Side-chain substitutions in a minibinder for the ATP synthase epsilon chain

The target is the ATP synthase epsilon chain from Actinomycetes: MPIRVAIVSPEQEVWSGDADMVVARTTDGDLGVLPGHVPLLGLLAPGGTVRVKTGGREISASVDGGFISVTHQGVSILAETAKLT

The starting binder, a 70-residue minibinder, is the first reference: ELEKYLKELFGETPEEAKKVVYEEFDLPFKRNPEEHVVATRFYRKMLAKSDSGKAKIIVRAILEAIADLQ

Computed backbone of the complex, before any changes:
């Protein structure tokens, strides 16, 4: 079962899709999210990169000023600035 | 547009969106109250920057439910 992922800023959705894994750097350390991960919110480290592993490839985004939200509906990367890199 | 994100992660109605917040955010906010502050700030910005009436309805519901979890 894939994870539904969205990377959003307050003004737009930067990327969305289904993923096998999401890796994010939080202020508490690196977090890896697989399908079925328990609900969690985590503060993103300043200048951190979020990586999304999807379909045998990986997309990455530079994020600042935000958090990762893990719910049963999916994973949201919510940042004041977010840019695919 | 933010409407796709809101539909997929929060649903299509205020009631659906509030249910997601109540069910998914309560424990994380209790664990780390700073996350409540950050989430509130983010969705307020989303509400202010949105030009979509449908998106605004959903984001307002999200903010109301976040406030209820205090």
């Amino acid at each position: 079962m894939p994870i539904r992922v969205a990377i959003v800023s307050p003004e737009q959705e930067v990327w969305s899709g289904d993923a096998d894994m999401v890796v994010a750097r939080t202020t508490d350390g690196d977090l890896g999210v697989l399908p079925g991960h328990v609900p969690l919110l985590g503060l993103l480290a300043p200048g951190g990169t979020v990586r999304v592993k999807t379909g045998g490839r990986e997309i990455s985004a530079s994020v600042d000023g935000g958090f990762i939200s893990v719910t049963h509906q999916g994973v949201s990367i919510l940042a004041e600035t977010a840019k695919l890199t | 547009e933010l409407e796709k994100y809101l539909k997929e992660l929060f649903g299509e109605t205020p009631e659906e969106a509030k249910k997601v917040v109540y069910e998914e955010f309560d424990l994380p906010f209790k664990r780390n109250p700073e996350e409540h502050v950050v989430a509130t700030r983010f969705y307020r910005k989303m509400l202010a920057k949105s030009d979509s009436g449908k998106a605004k309805i959903i984001v307002r519901a999200i903010l109301e439910a976040i406030a209820d979890l205090q």

All structures and effects on binding here are computed estimates, untested by experiment.

The first mutant puts lysine in place of Tyr43 and isoleucine in place of Lys45, in the binder's third helix. Tyr43 grazes target Phe67 and Leu78, while Lys45 rests on target Pro10 and forms a salt bridge with Glu80. Is this predicted to be a poorer binder than the reference? Yes, a far poorer one. No reliable bound arrangement emerges. A charge beside hydrophobic residues and a lost salt bridge are both plausible causes.

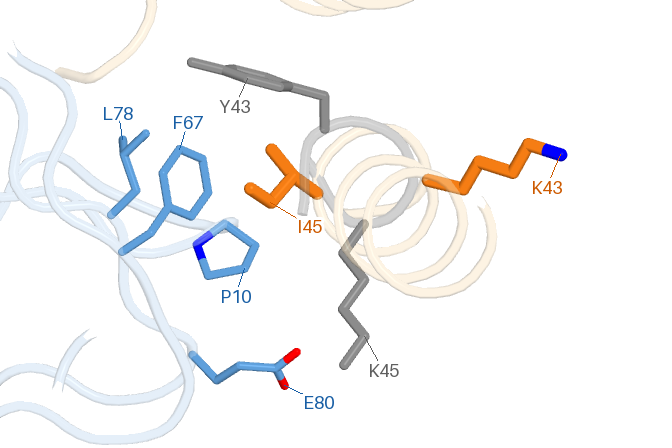
Lysine in place of Tyr43 and isoleucine in place of Lys45, overlaid on the reference pose near target Pro10, Phe67, Leu78 and Glu80, with old side chains gray, new ones orange and target residues blue. Each close-up shows one of several predicted models, with close polar atoms joined by dashes; some don't hold up in repeat predictions, and the text doesn't count them.

In the same helix, leucine goes in place of Glu34, which lies against target Leu43, and tyrosine in place of Met46, which brushes target Ser9 and Pro10. Is the design expected to bind worse afterward? Yes, much worse. It cannot be placed on the target with confidence. The bulky tyrosine may fit badly, but neither substitution is tested alone.

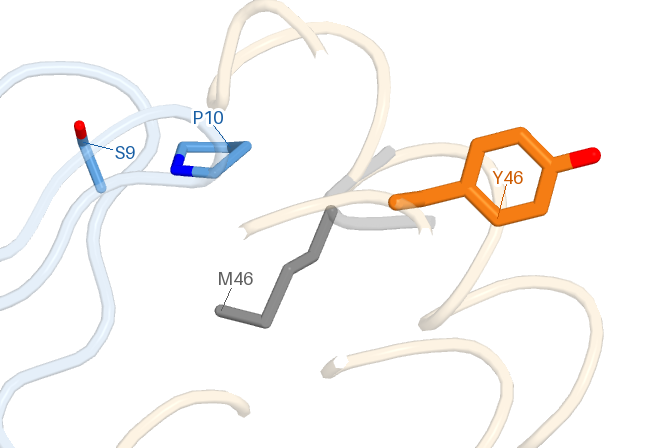
Tyrosine in place of Met46, overlaid on the reference pose near target Ser9 and Pro10.

Binder Tyr5, in the first helix, covers target Ala6, Val8, Ser76 and Leu78, and Pro28, in the second, meets target Leu40 and Leu41. With glycine in place of Tyr5 and arginine in place of Pro28, is modeled binding tighter? No, far weaker. The mutant finds no convincing pose. Glycine probably leaves a hydrophobic patch uncovered and loosens the helix, and arginine may be a poor partner for leucines.

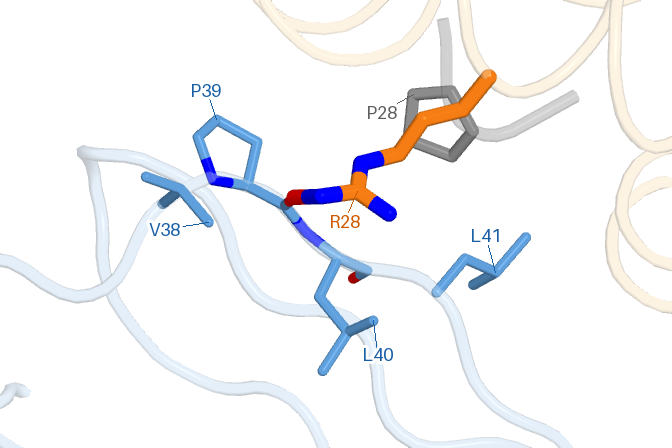
Arginine in place of Pro28, near target Pro39, Leu40 and Leu41.

Next come leucine in place of Glu35, a third-helix residue lying on target Leu41 and Leu43, and phenylalanine in place of Tyr43, at the fringe of target Phe67 and Leu78. Which direction does predicted binding move? Sharply upward, and this mutant becomes the reference. Leu35 touches both target leucines and adds Phe67, while Phe43 settles on target Leu78. Binder Phe25 also gains target Leu41 and Phe67. Removing a charge and a hydroxyl likely suits these nonpolar strands, though the credit belongs to the pair.

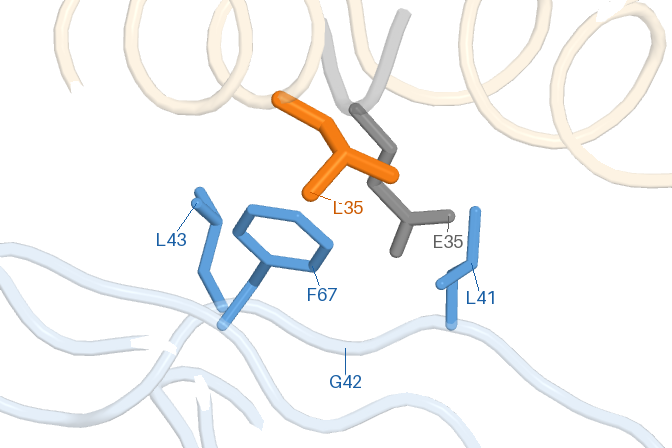
Leucine in place of Glu35, beside target Leu41, Gly42, Leu43 and Phe67.

Binder Leu2, in the first helix, contacts target Glu11 and Gln12, and the binder's loop residue Asn32 skims target Leu43. Do asparagine in place of Leu2 and valine in place of Asn32 make a poorer predicted binder? Yes, by a wide margin. Asn2 hydrogen-bonds to the backbone of target Ser9 and Pro10, and Val32 makes no lasting contact. The pose shifts, parting binder Tyr5 from target Ser76 and binder Phe25 from target Phe67. The new hydrogen bonds apparently cannot repay that disturbance.

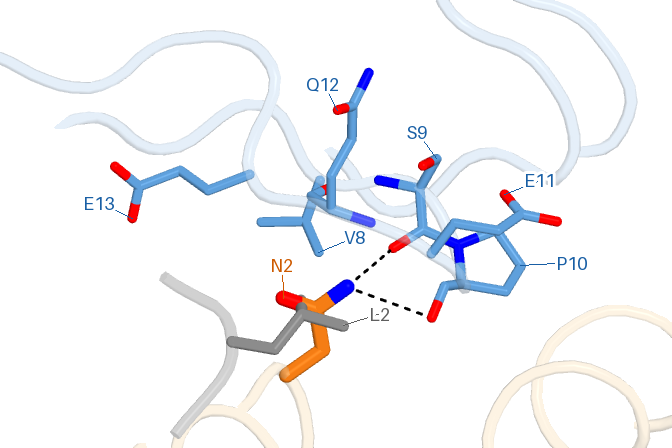
Asparagine in place of Leu2, near target Ser9, Pro10, Glu11 and Gln12.

Now arginine goes in place of Glu8, a first-helix residue with no stable partner, and serine in place of Leu35, which sits on target Leu41, Leu43 and Phe67. Is computed binding worse than the reference's? Yes, it is worse. Arg8 forms a salt bridge with target Glu13 but also approaches the positive target Arg4. Ser35 keeps only target Leu41. Repulsion and lost hydrophobic cover could each contribute.

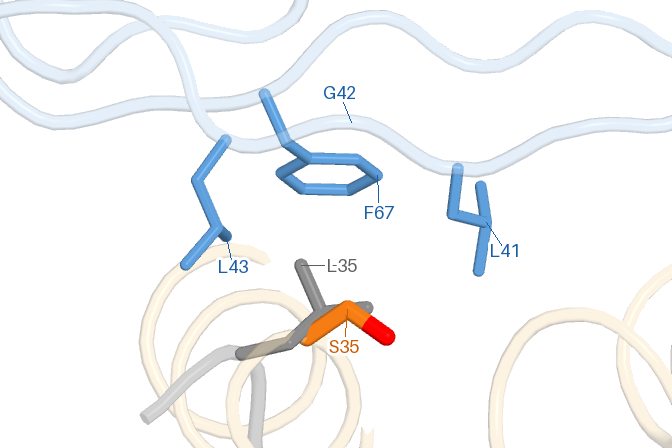
Serine in place of Leu35, beside target Leu41, Leu43 and Phe67.

Another mutant has isoleucine in place of Leu2, next to target Glu11 and Gln12, and methionine in place of Phe42, whose ring reaches from the third helix to target Val8 through Pro10 and Leu78 through Glu80. Is it predicted to bind more tightly? No, less tightly. Ile2 keeps the same partners, while Met42 gives up target Val8 and Ser9 and gains Phe67. Either the missing ring or isoleucine's different branching could be responsible.

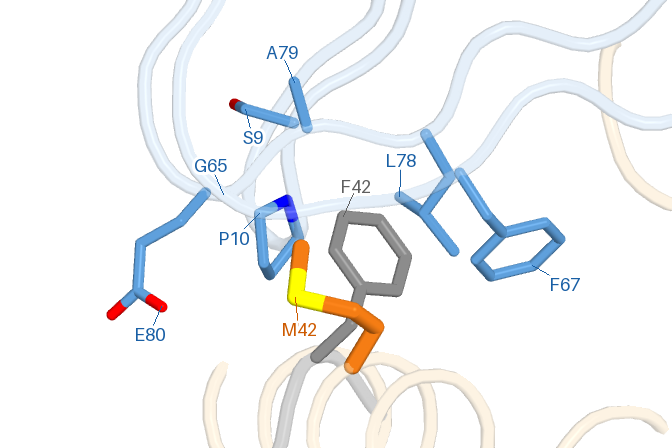
Methionine in place of Phe42, among target Pro10, Phe67, Leu78 and Glu80.

Binder Leu9, in the first helix, only just reaches target Ser76. Which way does modeled binding go with phenylalanine in place of Leu9? Upward, and the substitution joins the reference. Phe9 lies against target Arg4, Ala6, Gln73 and Gly74. This is a lone change, so the gain is its own, probably because the ring covers surface that leucine leaves open.

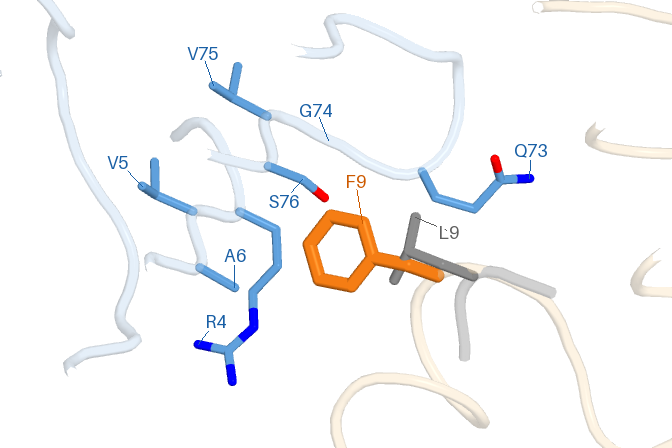
Phenylalanine in place of Leu9, near target Arg4, Ala6, Gln73 and Gly74.

Consider lysine in place of Glu1, at the binder's tip and faintly touching target Glu13, with tryptophan in place of Phe42, which contacts target Val8 through Pro10, Leu78 and Ala79. Is a poorer binder expected? No, an equivalent one, so the reference stays. Lys1 has no regular partner. Trp42 adds target Phe67 and hydrogen bonds to the backbone of Leu78 and Ala79, while binder Tyr5 loses target Leu78. The site seems to accept a larger ring without rewarding it.

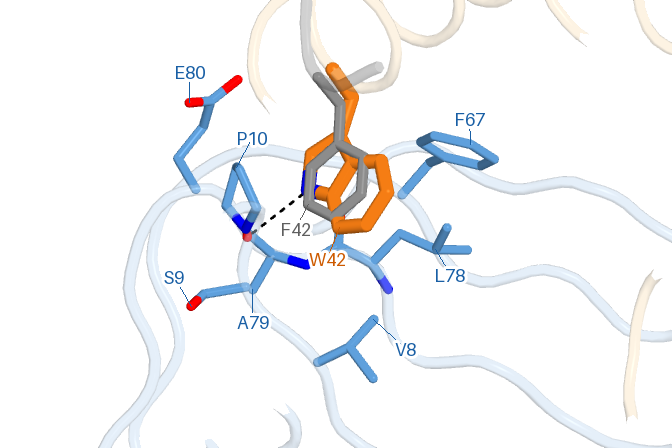
Tryptophan in place of Phe42, among target Val8, Pro10, Phe67, Leu78 and Ala79.

Binder Leu35 now rests on target Leu41, Gly42 and Leu43. Is predicted binding worse with isoleucine in place of Leu35? No, it is about the same, and leucine is retained. Ile35 holds those contacts and reaches target Phe67, while binder Phe43 slips off target Leu78. Hydrophobic bulk appears to matter more here than exact shape.

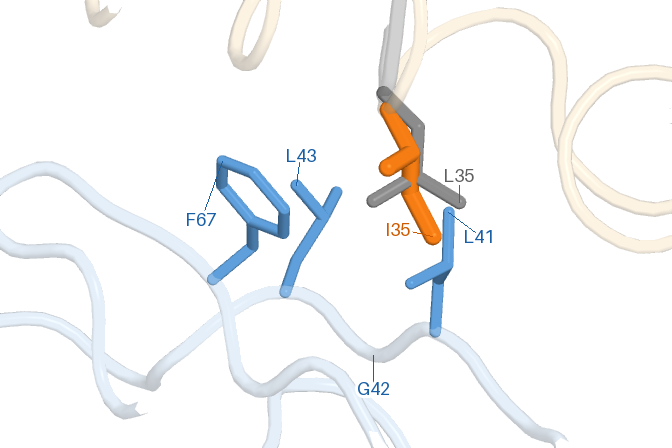
Isoleucine in place of Leu35, beside target Leu41, Gly42, Leu43 and Phe67.

From the second helix, binder Phe25 presses on target Leu41 and Phe67, adjoining the patch under binder Leu35. With threonine in place of Phe25 and asparagine in place of Leu35, is the mutant computed to bind more tightly? No, far less tightly. Thr25 makes no consistent contact, and Asn35 retains only target Leu41. These polar side chains presumably leave the hydrophobic patch poorly covered.

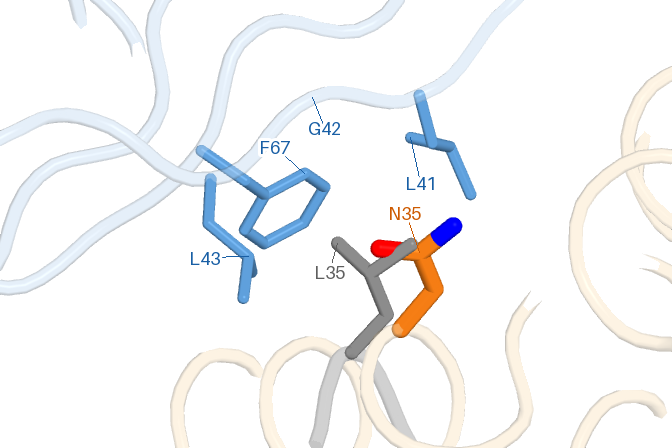
Asparagine in place of Leu35, near target Leu41, Leu43 and Phe67.

Binder Glu34 leans on target Leu43. Where does predicted binding move with lysine in place of Glu34? Essentially nowhere, and the reference is unchanged. Lys34 touches the same leucine. Since reversing the charge matters so little, the contact probably relies on the carbon stem that both side chains have.

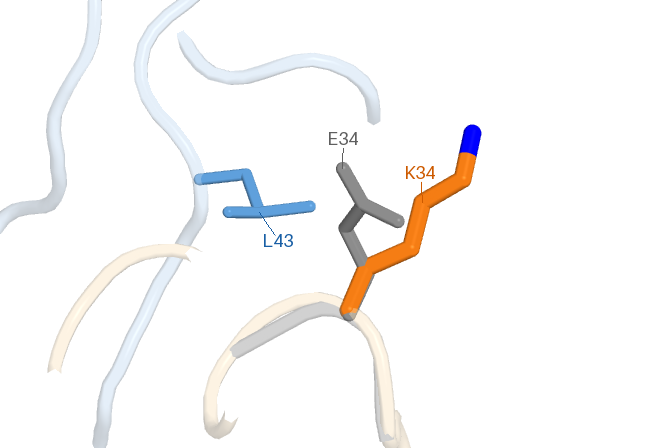
Lysine in place of Glu34, next to target Leu43.

Take asparagine in place of Glu1, which brushes target Glu13, together with valine in place of Phe43, which rests on target Leu78. Is this modeled as a poorer binder? Yes, a much poorer one. Asn1 brushes the same residue, but Val43 loses its hold on the target, and binder Phe25 parts from target Phe67. Valine is the likelier culprit, perhaps too short to support this hydrophobic cluster, although it is not tested alone.

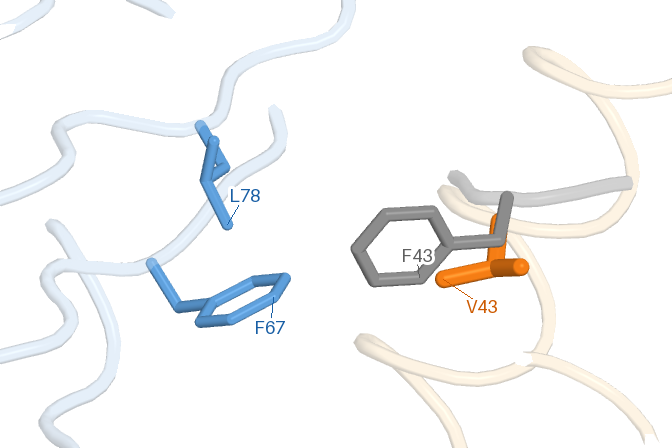
Valine in place of Phe43, near target Phe67 and Leu78.

Binder Phe42 spans two target segments, Val8 through Pro10 and Leu78 with Ala79. Is the design expected to bind worse with leucine in place of Phe42? No, about the same, and phenylalanine stays. Leu42 trades target Val8 and Ser9 for Phe67 and Glu80, so a ring seems dispensable. Methionine touches the same residues in the earlier, weaker mutant, so these contacts do not explain that predicted loss.

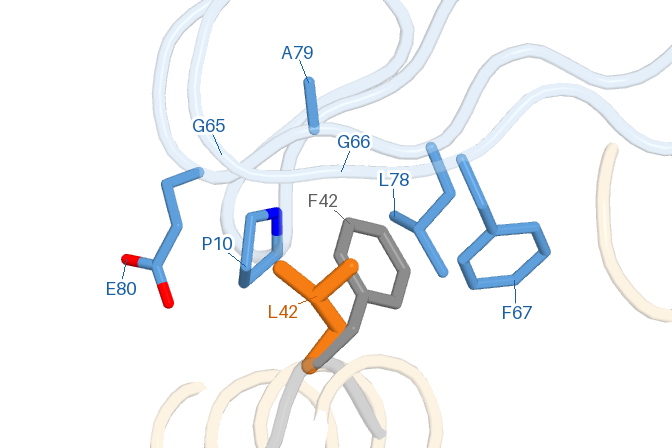
Leucine in place of Phe42, among target Pro10, Phe67, Leu78 and Glu80.

Binder Tyr5 covers target Ala6, Val8 and Leu78 and hydrogen-bonds to Ser76, while Glu24, in the binder's second helix, touches target Thr71. Do phenylalanine in place of Tyr5 and asparagine in place of Glu24 give tighter predicted binding? Yes, and both pass into the reference. Phe5 keeps the same neighbors without the hydrogen bond, and Asn24 still meets target Thr71. The contacts offer no clear explanation, though a plain ring may suit this largely nonpolar patch, or removing the charge may help.

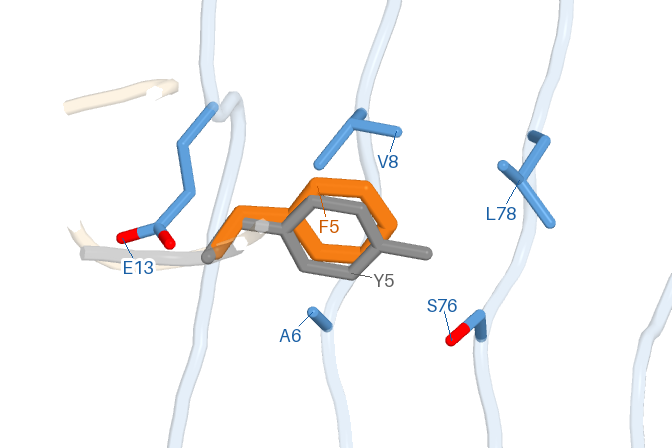
Phenylalanine in place of Tyr5, near target Ala6, Val8, Ser76 and Leu78.

Next, tryptophan goes in place of Phe9, which covers target Arg4 through Ala6 and Gln73 through Val75, and alanine in place of Phe42, which links the target segments around Pro10 and Leu78. Which direction does computed binding take? Downward. Trp9 adds target Ser76, but Ala42 keeps only target Leu78, and binder Phe5 loses target Ser76 and Leu78. Alanine probably leaves a gap, and tryptophan may also crowd Phe5.

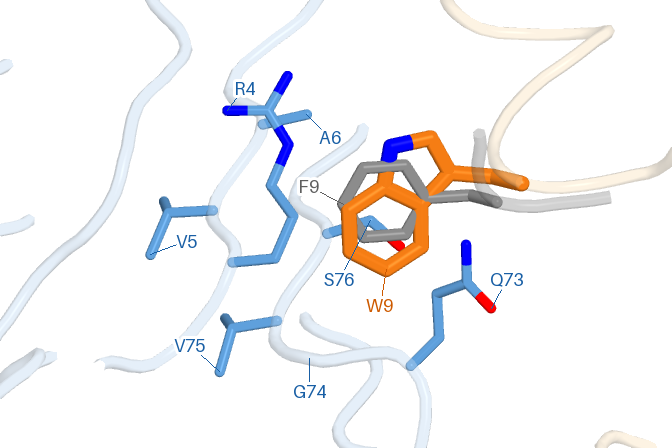
Tryptophan in place of Phe9, near target Arg4, Ala6, Gln73 and Ser76.

Binder Phe25 still lies on target Leu41 and Phe67. Does lysine in place of Phe25 make a poorer predicted binder? Yes, a far poorer one. Lys25 forms no persistent contact, and binder Leu35 loses target Gly42. This single substitution shows that the position matters in itself, most likely because a flexible, charged side chain cannot replace a ring on a hydrophobic surface.

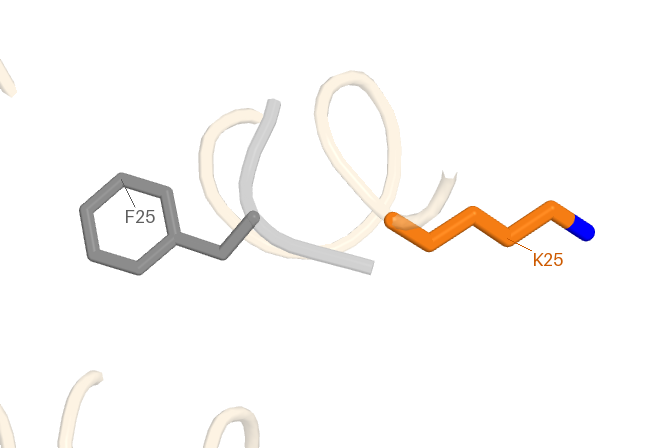
Lysine in place of Phe25, with the reference binder overlaid on the mutant's pose.

In the third helix, isoleucine goes in place of Glu34, beside target Leu43, and histidine in place of Lys49, which forms a salt bridge with target Glu11. Is modeled binding worse afterward? No, it is much the same, and neither is kept. Both new residues touch the old partners, although the salt bridge is gone, which suggests that it contributes little.

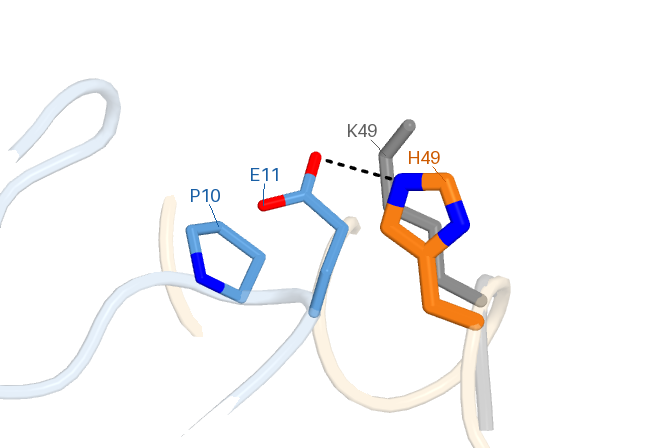
Histidine in place of Lys49, near target Pro10 and Glu11.

Binder Lys4, in the first helix, sits close to the like charge of target Arg4. With arginine in place of Lys4, is the mutant predicted to bind more tightly? No, about as tightly, so lysine remains. The new arginine forms a salt bridge with target Glu13, which may add little because water competes for both charges.

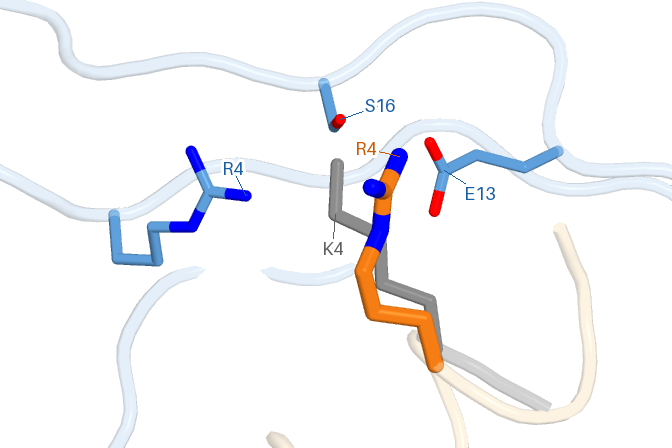
Arginine in place of Lys4, near target Arg4, Glu13 and Ser16.

The best design overall, predicted to bind far better than the start, carries Phe5, Phe9, Asn24, Leu35 and Phe43: ELEKFLKEFFGETPEEAKKVVYENFDLPFKRNPELHVVATRFFRKMLAKSDSGKAKIIVRAILEAIADLQ

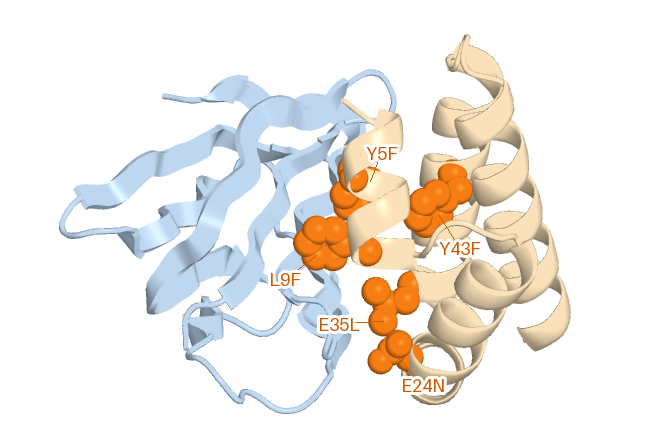
The whole final complex, with the target pale blue, the binder pale orange and side chains that differ from the start as orange spheres.

The predictions favor a binder that covers the target's strands with hydrophobic side chains from all three helices. In the first helix, they favor phenylalanine at position 5, over target Ala6, Val8 and Leu78, and at position 9, between the target segments around Ala6 and Gly74. In the second, they favor Phe25 against target Leu41 and Phe67. In the third, they favor leucine or isoleucine at 35 over target Leu41 and Leu43, phenylalanine, leucine or tryptophan at 42 between target Pro10 and Leu78, and phenylalanine at 43 against target Leu78. The gains from binder Phe5 with Asn24, and Leu35 with Phe43, are seen only as pairs.

Binder positions 4, 34 and 49 appear more tolerant, and an added salt bridge or hydrogen bond does not by itself promise better predicted binding. The changes to avoid are small, polar or charged side chains at the main hydrophobic positions. Keeping binder Leu2, Pro28, Asn32, Lys45 and Met46 is also prudent, although each is changed only in double mutants, where the cause of the predicted loss is uncertain.